The target is the bacterial 3'-5' exoribonuclease Rv2179c-like domain-containing protein.

Target sequence: MRIFFDTEFTELGIDPQLISIGLVAEDGERTFYAELSDTYEDRQCSDFVREAVLPQLEGGDARMTFRELAERLAAWLAAFNGPVKLACDSLAWDWPWIQELFGELDTWPANVDGKPLLLTMNYLNNYDPFVETVEQAFRTLRRHHSLDDAKASRLGWIAAGGDIDWRTP

Starting minibinder sequence: MSELKKLEELFDKVIDGEATDEELEEFIERAFRFYMYDEDNKVVFKMYMKLRKKDLEIYKLVRFVVMLYIEEELSQ

Predicted complex (target, then binder):
Amino acid sequence: MRIFFDTEFTELGIDPQLISIGLVAEDGERTFYAELSDTYEDRQCSDFVREAVLPQLEGGDARMTFRELAERLAAWLAAFNGPVKLACDSLAWDWPWIQELFGELDTWPANVDGKPLLLTMNYLNNYDPFVETVEQAFRTLRRHHSLDDAKASRLGWIAAGGDIDWRTP
Amino acid sequence: MSELKKLEELFDKVIDGEATDEELEEFIERAFRFYMYDEDNKVVFKMYMKLRKKDLEIYKLVRFVVMLYIEEELSQ
Repeated sequence: MRIFFDTEFTELGIDPQLISIGLVAEDGERTFYAELSDTYEDRQCSDFVREAVLPQLEGGDARMTFRELAERLAAWLAAFNGPVKLACDSLAWDWPWIQELFGELDTWPANVDGKPLLLTMNYLNNYDPFVETVEQAFRTLRRHHSLDDAKASRLGWIAAGGDIDWRTP
Repeated sequence: MSELKKLEELFDKVIDGEATDEELEEFIERAFRFYMYDEDNKVVFKMYMKLRKKDLEIYKLVRFVVMLYIEEELSQ
């Protein structure tokens, strides 16, 4: 099972703070979305993040603490039947948040692959359809919203014909 | 000596506060290669968890420099 995720965080620096995370399974049906209530202050955010990311936050039931997010995400991933491989477009800037969240619980979920799928030219069967489809998806999806960014990545992965390691059932 | 054993030996020095600057730089470079090219990132995850508990400032530095190396490698 591929599960696509994206994160939003305060800055590209030494000590960024997580703002939100969104996940969508390859079936397009099962989703997870959360926003952090206890990790950052507005002044830690870059100008871009304050202008493009923060106004799109949903609030309400989506807001939770970092520990609560870690617990709920681990439970959500564990409920999948069989192995899970997480997919993102940035090994440097998205994948470390998975490690931070699992690190909060001091355990790696047993069904989650330790290696991400990178949504890049080297790992996708057809990169041009991926890029084109992601751009088309943002005509209706919210760019710089972590769940909608993950949904765009999933659509791109489908259009790419999957990744080099993917096998049909 | 395997690449994993070399990484583990350097990590032991870093976590104990005994690494020279050169040994810390070598640890970061080898951790970056495991992060990028190893079949399973759980080795680096376990090292990160221990380092974070022991010395948060060193952990943040290591994490940040590894992320910069990854970004540079992937931008080529």

All structures and outcomes here were predicted computationally, and none has been tested in an experiment.

The first mutant carried M49R, in binder helix 3, where methionine had rested against target G103 and D106. It scored below the starting design, which remained the baseline. Arginine formed a salt bridge with target D106, but binder K53 lost its own bridge to that residue, and binder R52 lost a hydrogen bond to the target backbone. The new charge probably just competed for a partner already in use.

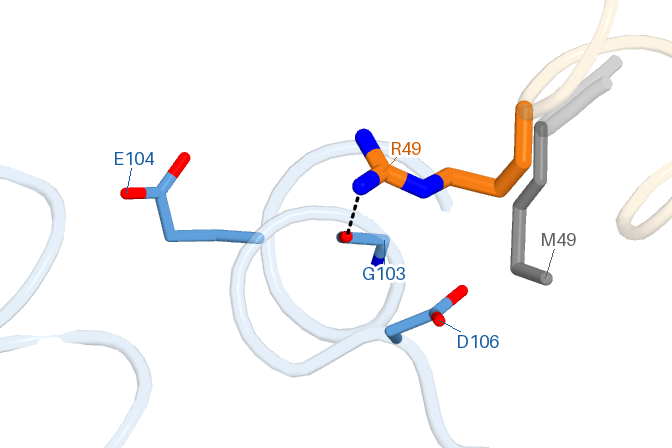
M49R is shown near target G103, E104 and D106, with the old side chain gray, the new one orange and target residues blue. Only one of the repeated predictions is pictured each time, with dashes for its possible hydrogen bonds; the text goes by what most predictions agree on, which may be fewer bonds.

Y59M replaced a helix 4 tyrosine that both lay against target E100 and hydrogen-bonded to it. Predicted binding was much weaker, and the mutation was dropped. The binder could no longer be placed reliably, perhaps because methionine offers neither a flat ring nor a hydrogen-bond donor.

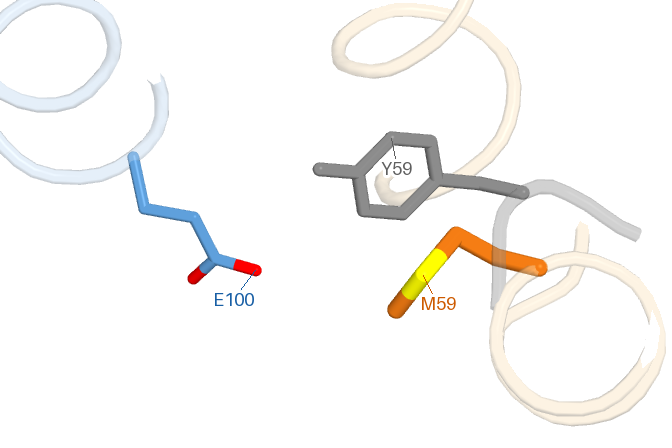
Y59M is shown beside target E100.

The next mutant combined D40Y, F45S and F64Q. The binder's loop residue D40 had no consistent contact, whereas F45 touched target Q99, F102, G103, T107 and W108, and F64 covered target G13 and I14. The set was predicted to destabilize the complex severely and was discarded. No dependable binding arrangement emerged. Losing two aromatic contacts is a plausible cause, though no single mutation can be blamed.

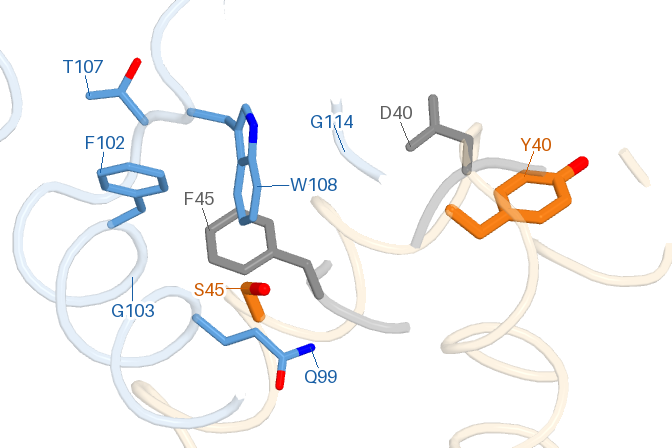
F45S and D40Y are shown with target Q99, F102, G103, T107, W108 and G114.

M67A shortened a helix 4 side chain that touched target A92, W93 and P96. This mutant scored above the baseline and took its place. Alanine still met target A92 and W93, and binder F64 now reached W93 too. The smaller residue may have let the helix settle more comfortably against the tryptophan.

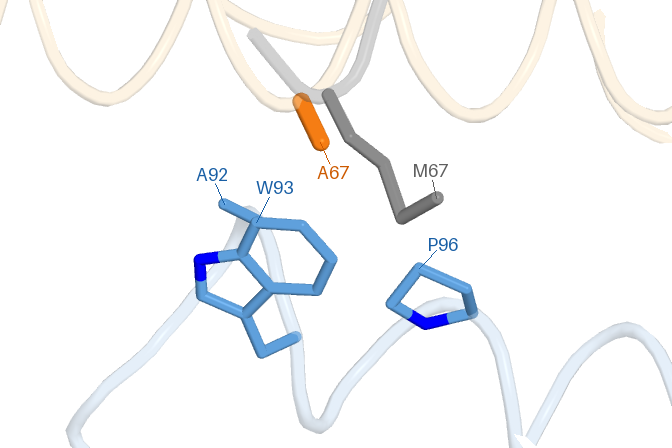
M67A is shown with target A92, W93 and P96.

S2T altered a helix 1 residue with no lasting target contact. The predicted effect was neutral, so serine stayed. Threonine likewise remained outside the interface.

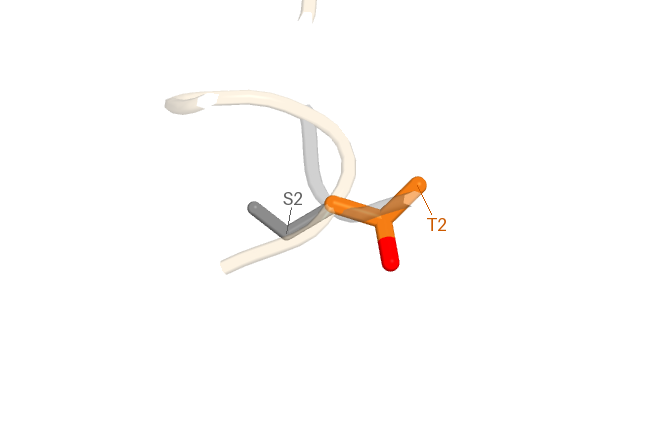
S2T is shown with no target residue close enough to draw.

K60E reversed the charge of a helix 4 lysine that lay against target D15 and formed a salt bridge with it. The predicted effect was strongly negative, and lysine was retained. The mutant's position on the target became uncertain, most likely because an attraction had been turned into repulsion between two acids.

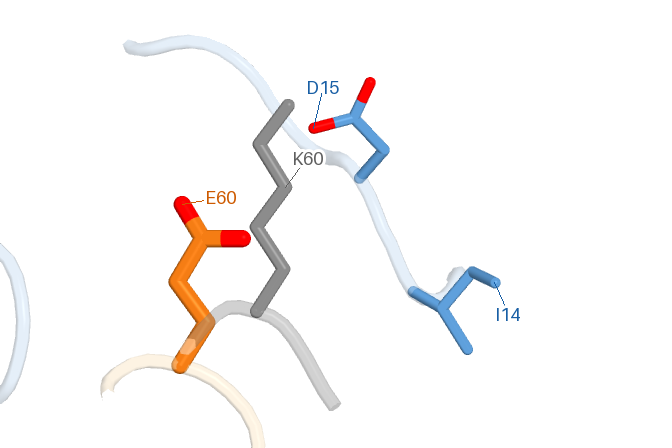
K60E is shown near target I14 and D15.

F45W enlarged the helix 3 ring that, in the baseline, contacted target Q99, F102, G103 and W108. Predicted binding was stronger, making this the new baseline. Tryptophan kept those contacts, added target T107 and hydrogen-bonded to the backbone of target Q99, while binder M49 gained contact with target Q99 and E100. The indole probably suited this patch by combining a broader surface with an NH donor that phenylalanine lacks.

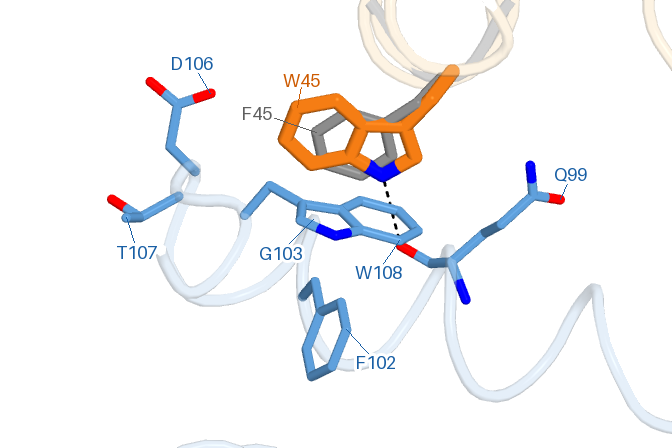
F45W is shown with target Q99, F102, G103, D106, T107 and W108.

Y35Q, N41S and F64Y came together. In helix 2, binder Y35 had touched target L91, W95 and Q99, hydrogen-bonding to the last. Binder N41 bonded to the backbone of target G114, and binder F64 lay on target G13, I14 and W93. The combination was predicted to stabilize the complex, and all three were carried forward.

Q35 only grazed the target, S41 kept the backbone bond while fitting against target G114 and K115, and Y64 preserved the ring's contacts. Binder R63 gave up its bonds to target I14 and E100, instead touching P96 and hydrogen-bonding to Q99. Removing the bulky Y35 may have freed Q99 for this, but the individual contributions could not be separated.

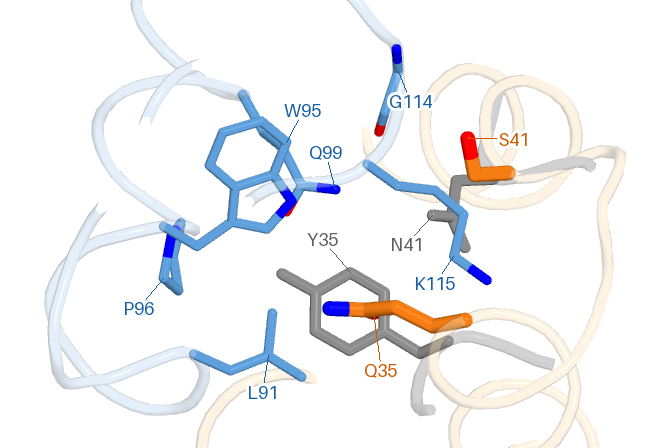
Y35Q and N41S are shown with target L91, W95, P96, Q99, G114 and K115.

K42L removed the charge from a helix 3 residue leaning on target W108. It scored level with the baseline and was not adopted. Leucine made the same contact, suggesting that a hydrocarbon surface was enough here.

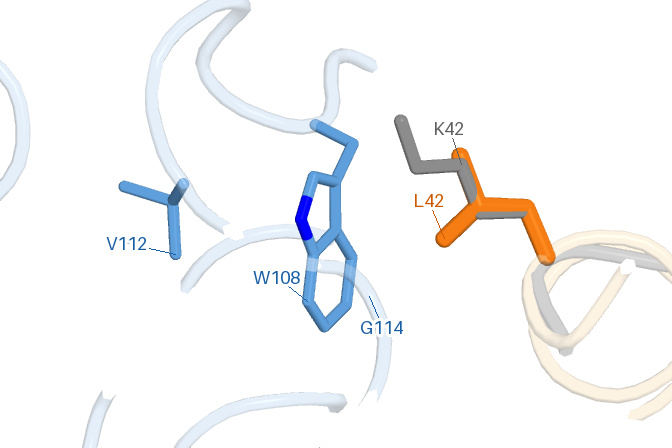
K42L is shown near target W108, V112 and G114.

Another mutant carried Q35N, Y59H and I70V. Binder Q35 had brushed target L91, W95, Q99 and K115, Y59 had engaged target E100, and I70, in helix 4, had sat against target L91 and A92. It scored far below the baseline and was set aside. N35 skimmed only target K115, V70 kept both contacts, and H59 held the hydrogen bond to target E100 without the packing. Binder R63 also lost its bond to target Q99. Together with Y59M, this hinted that the full tyrosine ring mattered, although the other mutations may have contributed.

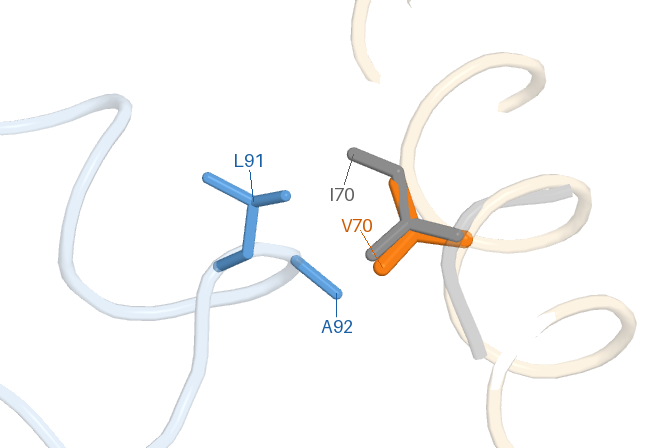
I70V is shown with target L91 and A92.

K53R exchanged a helix 3 lysine that by now made only glancing contact with target D106. Predicted binding was essentially unchanged, and the baseline stood. Arginine merely brushed target G103 and D106, so the position appeared peripheral.

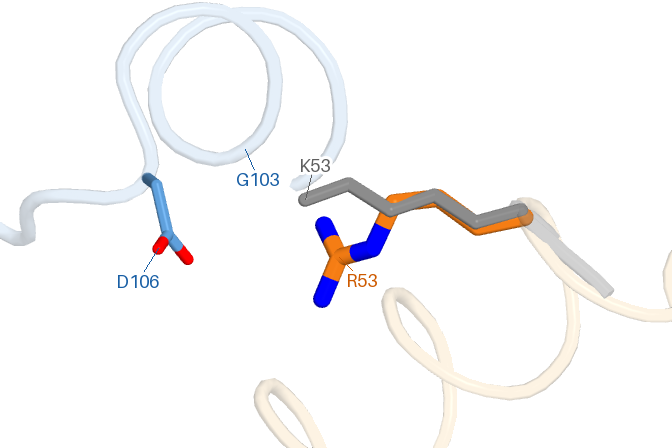
K53R is shown near target G103 and D106.

A31L added bulk at a helix 2 site with no regular target contact. The predicted effect was negligible, and alanine was kept. Leucine found no partner on the target either.

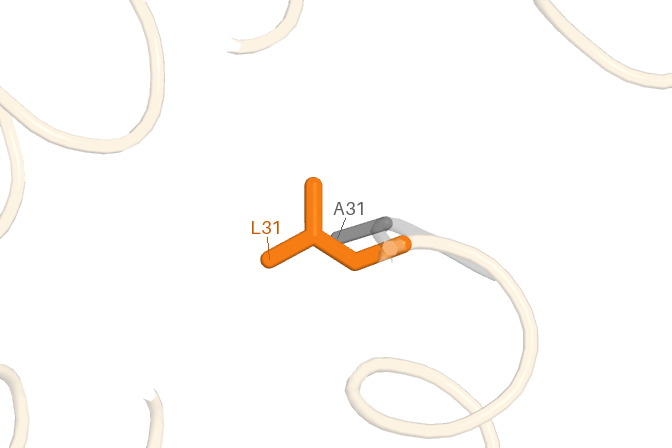
A31L is shown without target residues, as none lies close enough.

Y37Q, K42F and I70V were then combined. Binder Y37, in helix 2, had lightly touched target K115, while K42 met target W108 and I70 met target L91 and A92. Predicted binding was weaker, so none was kept. Q37 lost contact, F42 reached target G114 as well as W108, and V70 kept its partners. Binder R63 traded its bond to target Q99 for a salt bridge with E100 and contact with W97. That shift may have been costly, but the contacts gave no clear explanation.

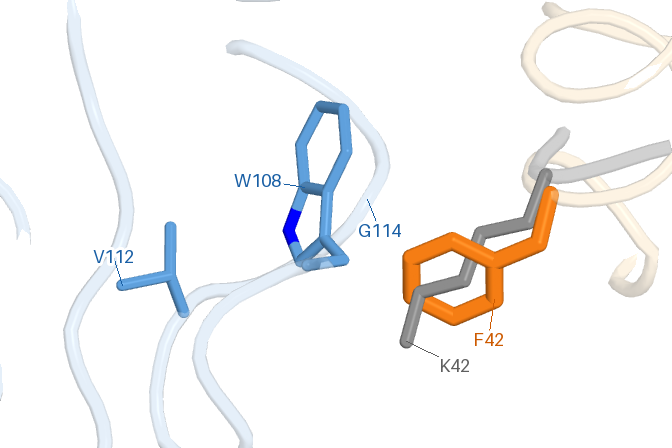
K42F is shown with target W108, V112 and G114.

E71V replaced a helix 4 glutamate that touched target W93 and hydrogen-bonded to it. The mutant scored about the same as the baseline, which was retained. Valine kept only the packing, so the hydrogen bond seemed dispensable.

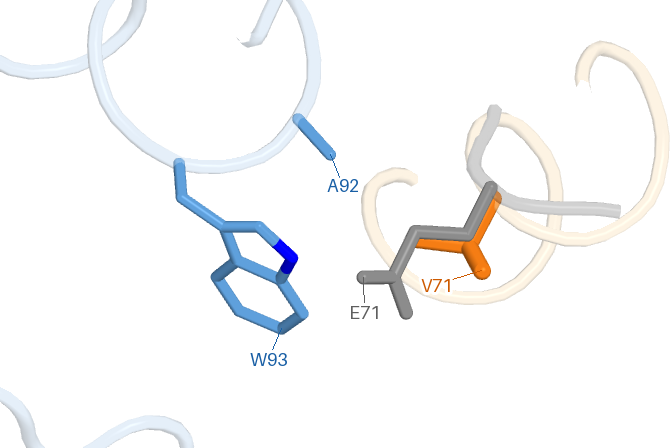
E71V is shown beside target A92 and W93.

K53H, R63K and Y64H formed the next mutant. Binder K53 had grazed target D106, R63 had touched target P96 and bonded to Q99, and Y64 had covered target G13, I14 and W93. Their joint predicted effect was negative, and they were discarded. Neither H53 nor K63 held a consistent contact, and H64 gained a backbone bond to target G13 but lost W93. The shorter side chains at 63 and 64 may have left too much of this surface uncovered, though neither was tested alone.

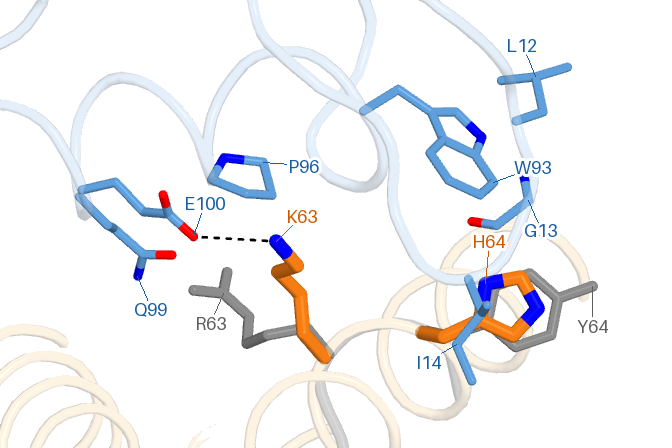
Y64H and R63K are shown with target G13, I14, W93, P96, Q99 and E100.

R52K changed a helix 3 arginine that lay against target E100 and formed a salt bridge with it. Predicted binding hardly moved, and arginine stayed. Lysine lost the packing but preserved the bridge, suggesting that either positive residue could serve.

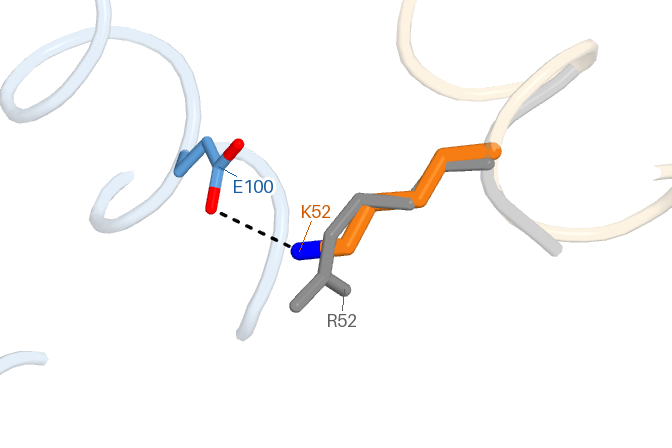
R52K is shown beside target E100.

M36V shortened a helix 2 residue in faint contact with target L91 and K115. It was predicted neither to stabilize nor to destabilize the complex, and was not carried forward. Valine's contacts were equally faint, as might be expected at the rim of an interface.

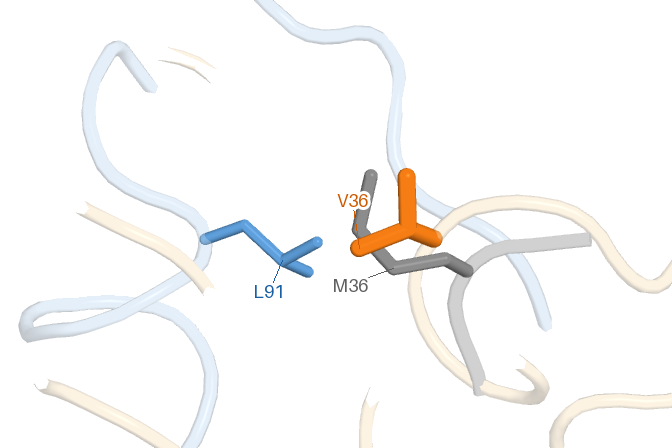
M36V is shown near target L91.

The best design overall carried Y35Q, N41S, F45W, F64Y and M67A. It scored far above the starting design, and its interface was predicted with confidence.

Final sequence: MSELKKLEELFDKVIDGEATDEELEEFIERAFRFQMYDEDSKVVWKMYMKLRKKDLEIYKLVRYVVALYIEEELSQ

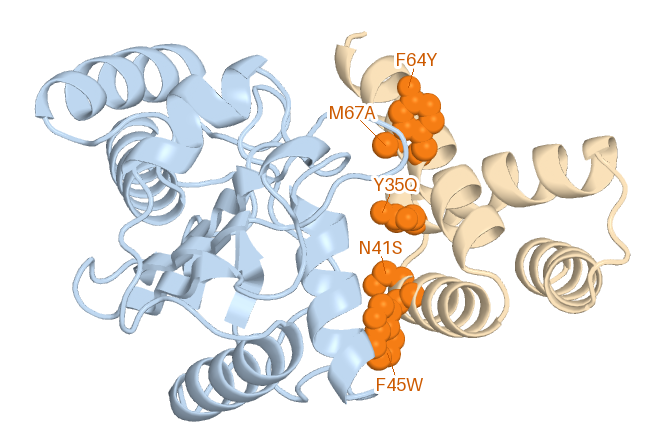
The final complex is shown with the target pale blue, the binder pale orange and the side chains that differ from the start as orange spheres.

Against this target, the predictions favored an interface carried by binder helices 3 and 4. They preferred tryptophan at binder position 45, spanning the target patch from Q99 to W108, and a small residue at 67, next to target A92 and W93. They also favored keeping Y59 on target E100 and a positive charge at 60 opposite target D15. Either arginine or lysine at 52 could pair with target E100, and methionine did better than arginine at 49.

Evidence from combined mutations was less certain, but pointed toward binder R63 bonding to target Q99, a phenylalanine or tyrosine at 64 reaching target W93, S41 against target G114, and I70 on target L91 and A92. Binder positions 2, 31, 36, 42, 53 and 71 tolerated the single substitutions tried, without predicted gain. The predictions argued against an acid facing target D15, another positive charge competing for target D106, and replacing the binder's interface rings at 45, 59 and 64 with smaller or nonaromatic side chains.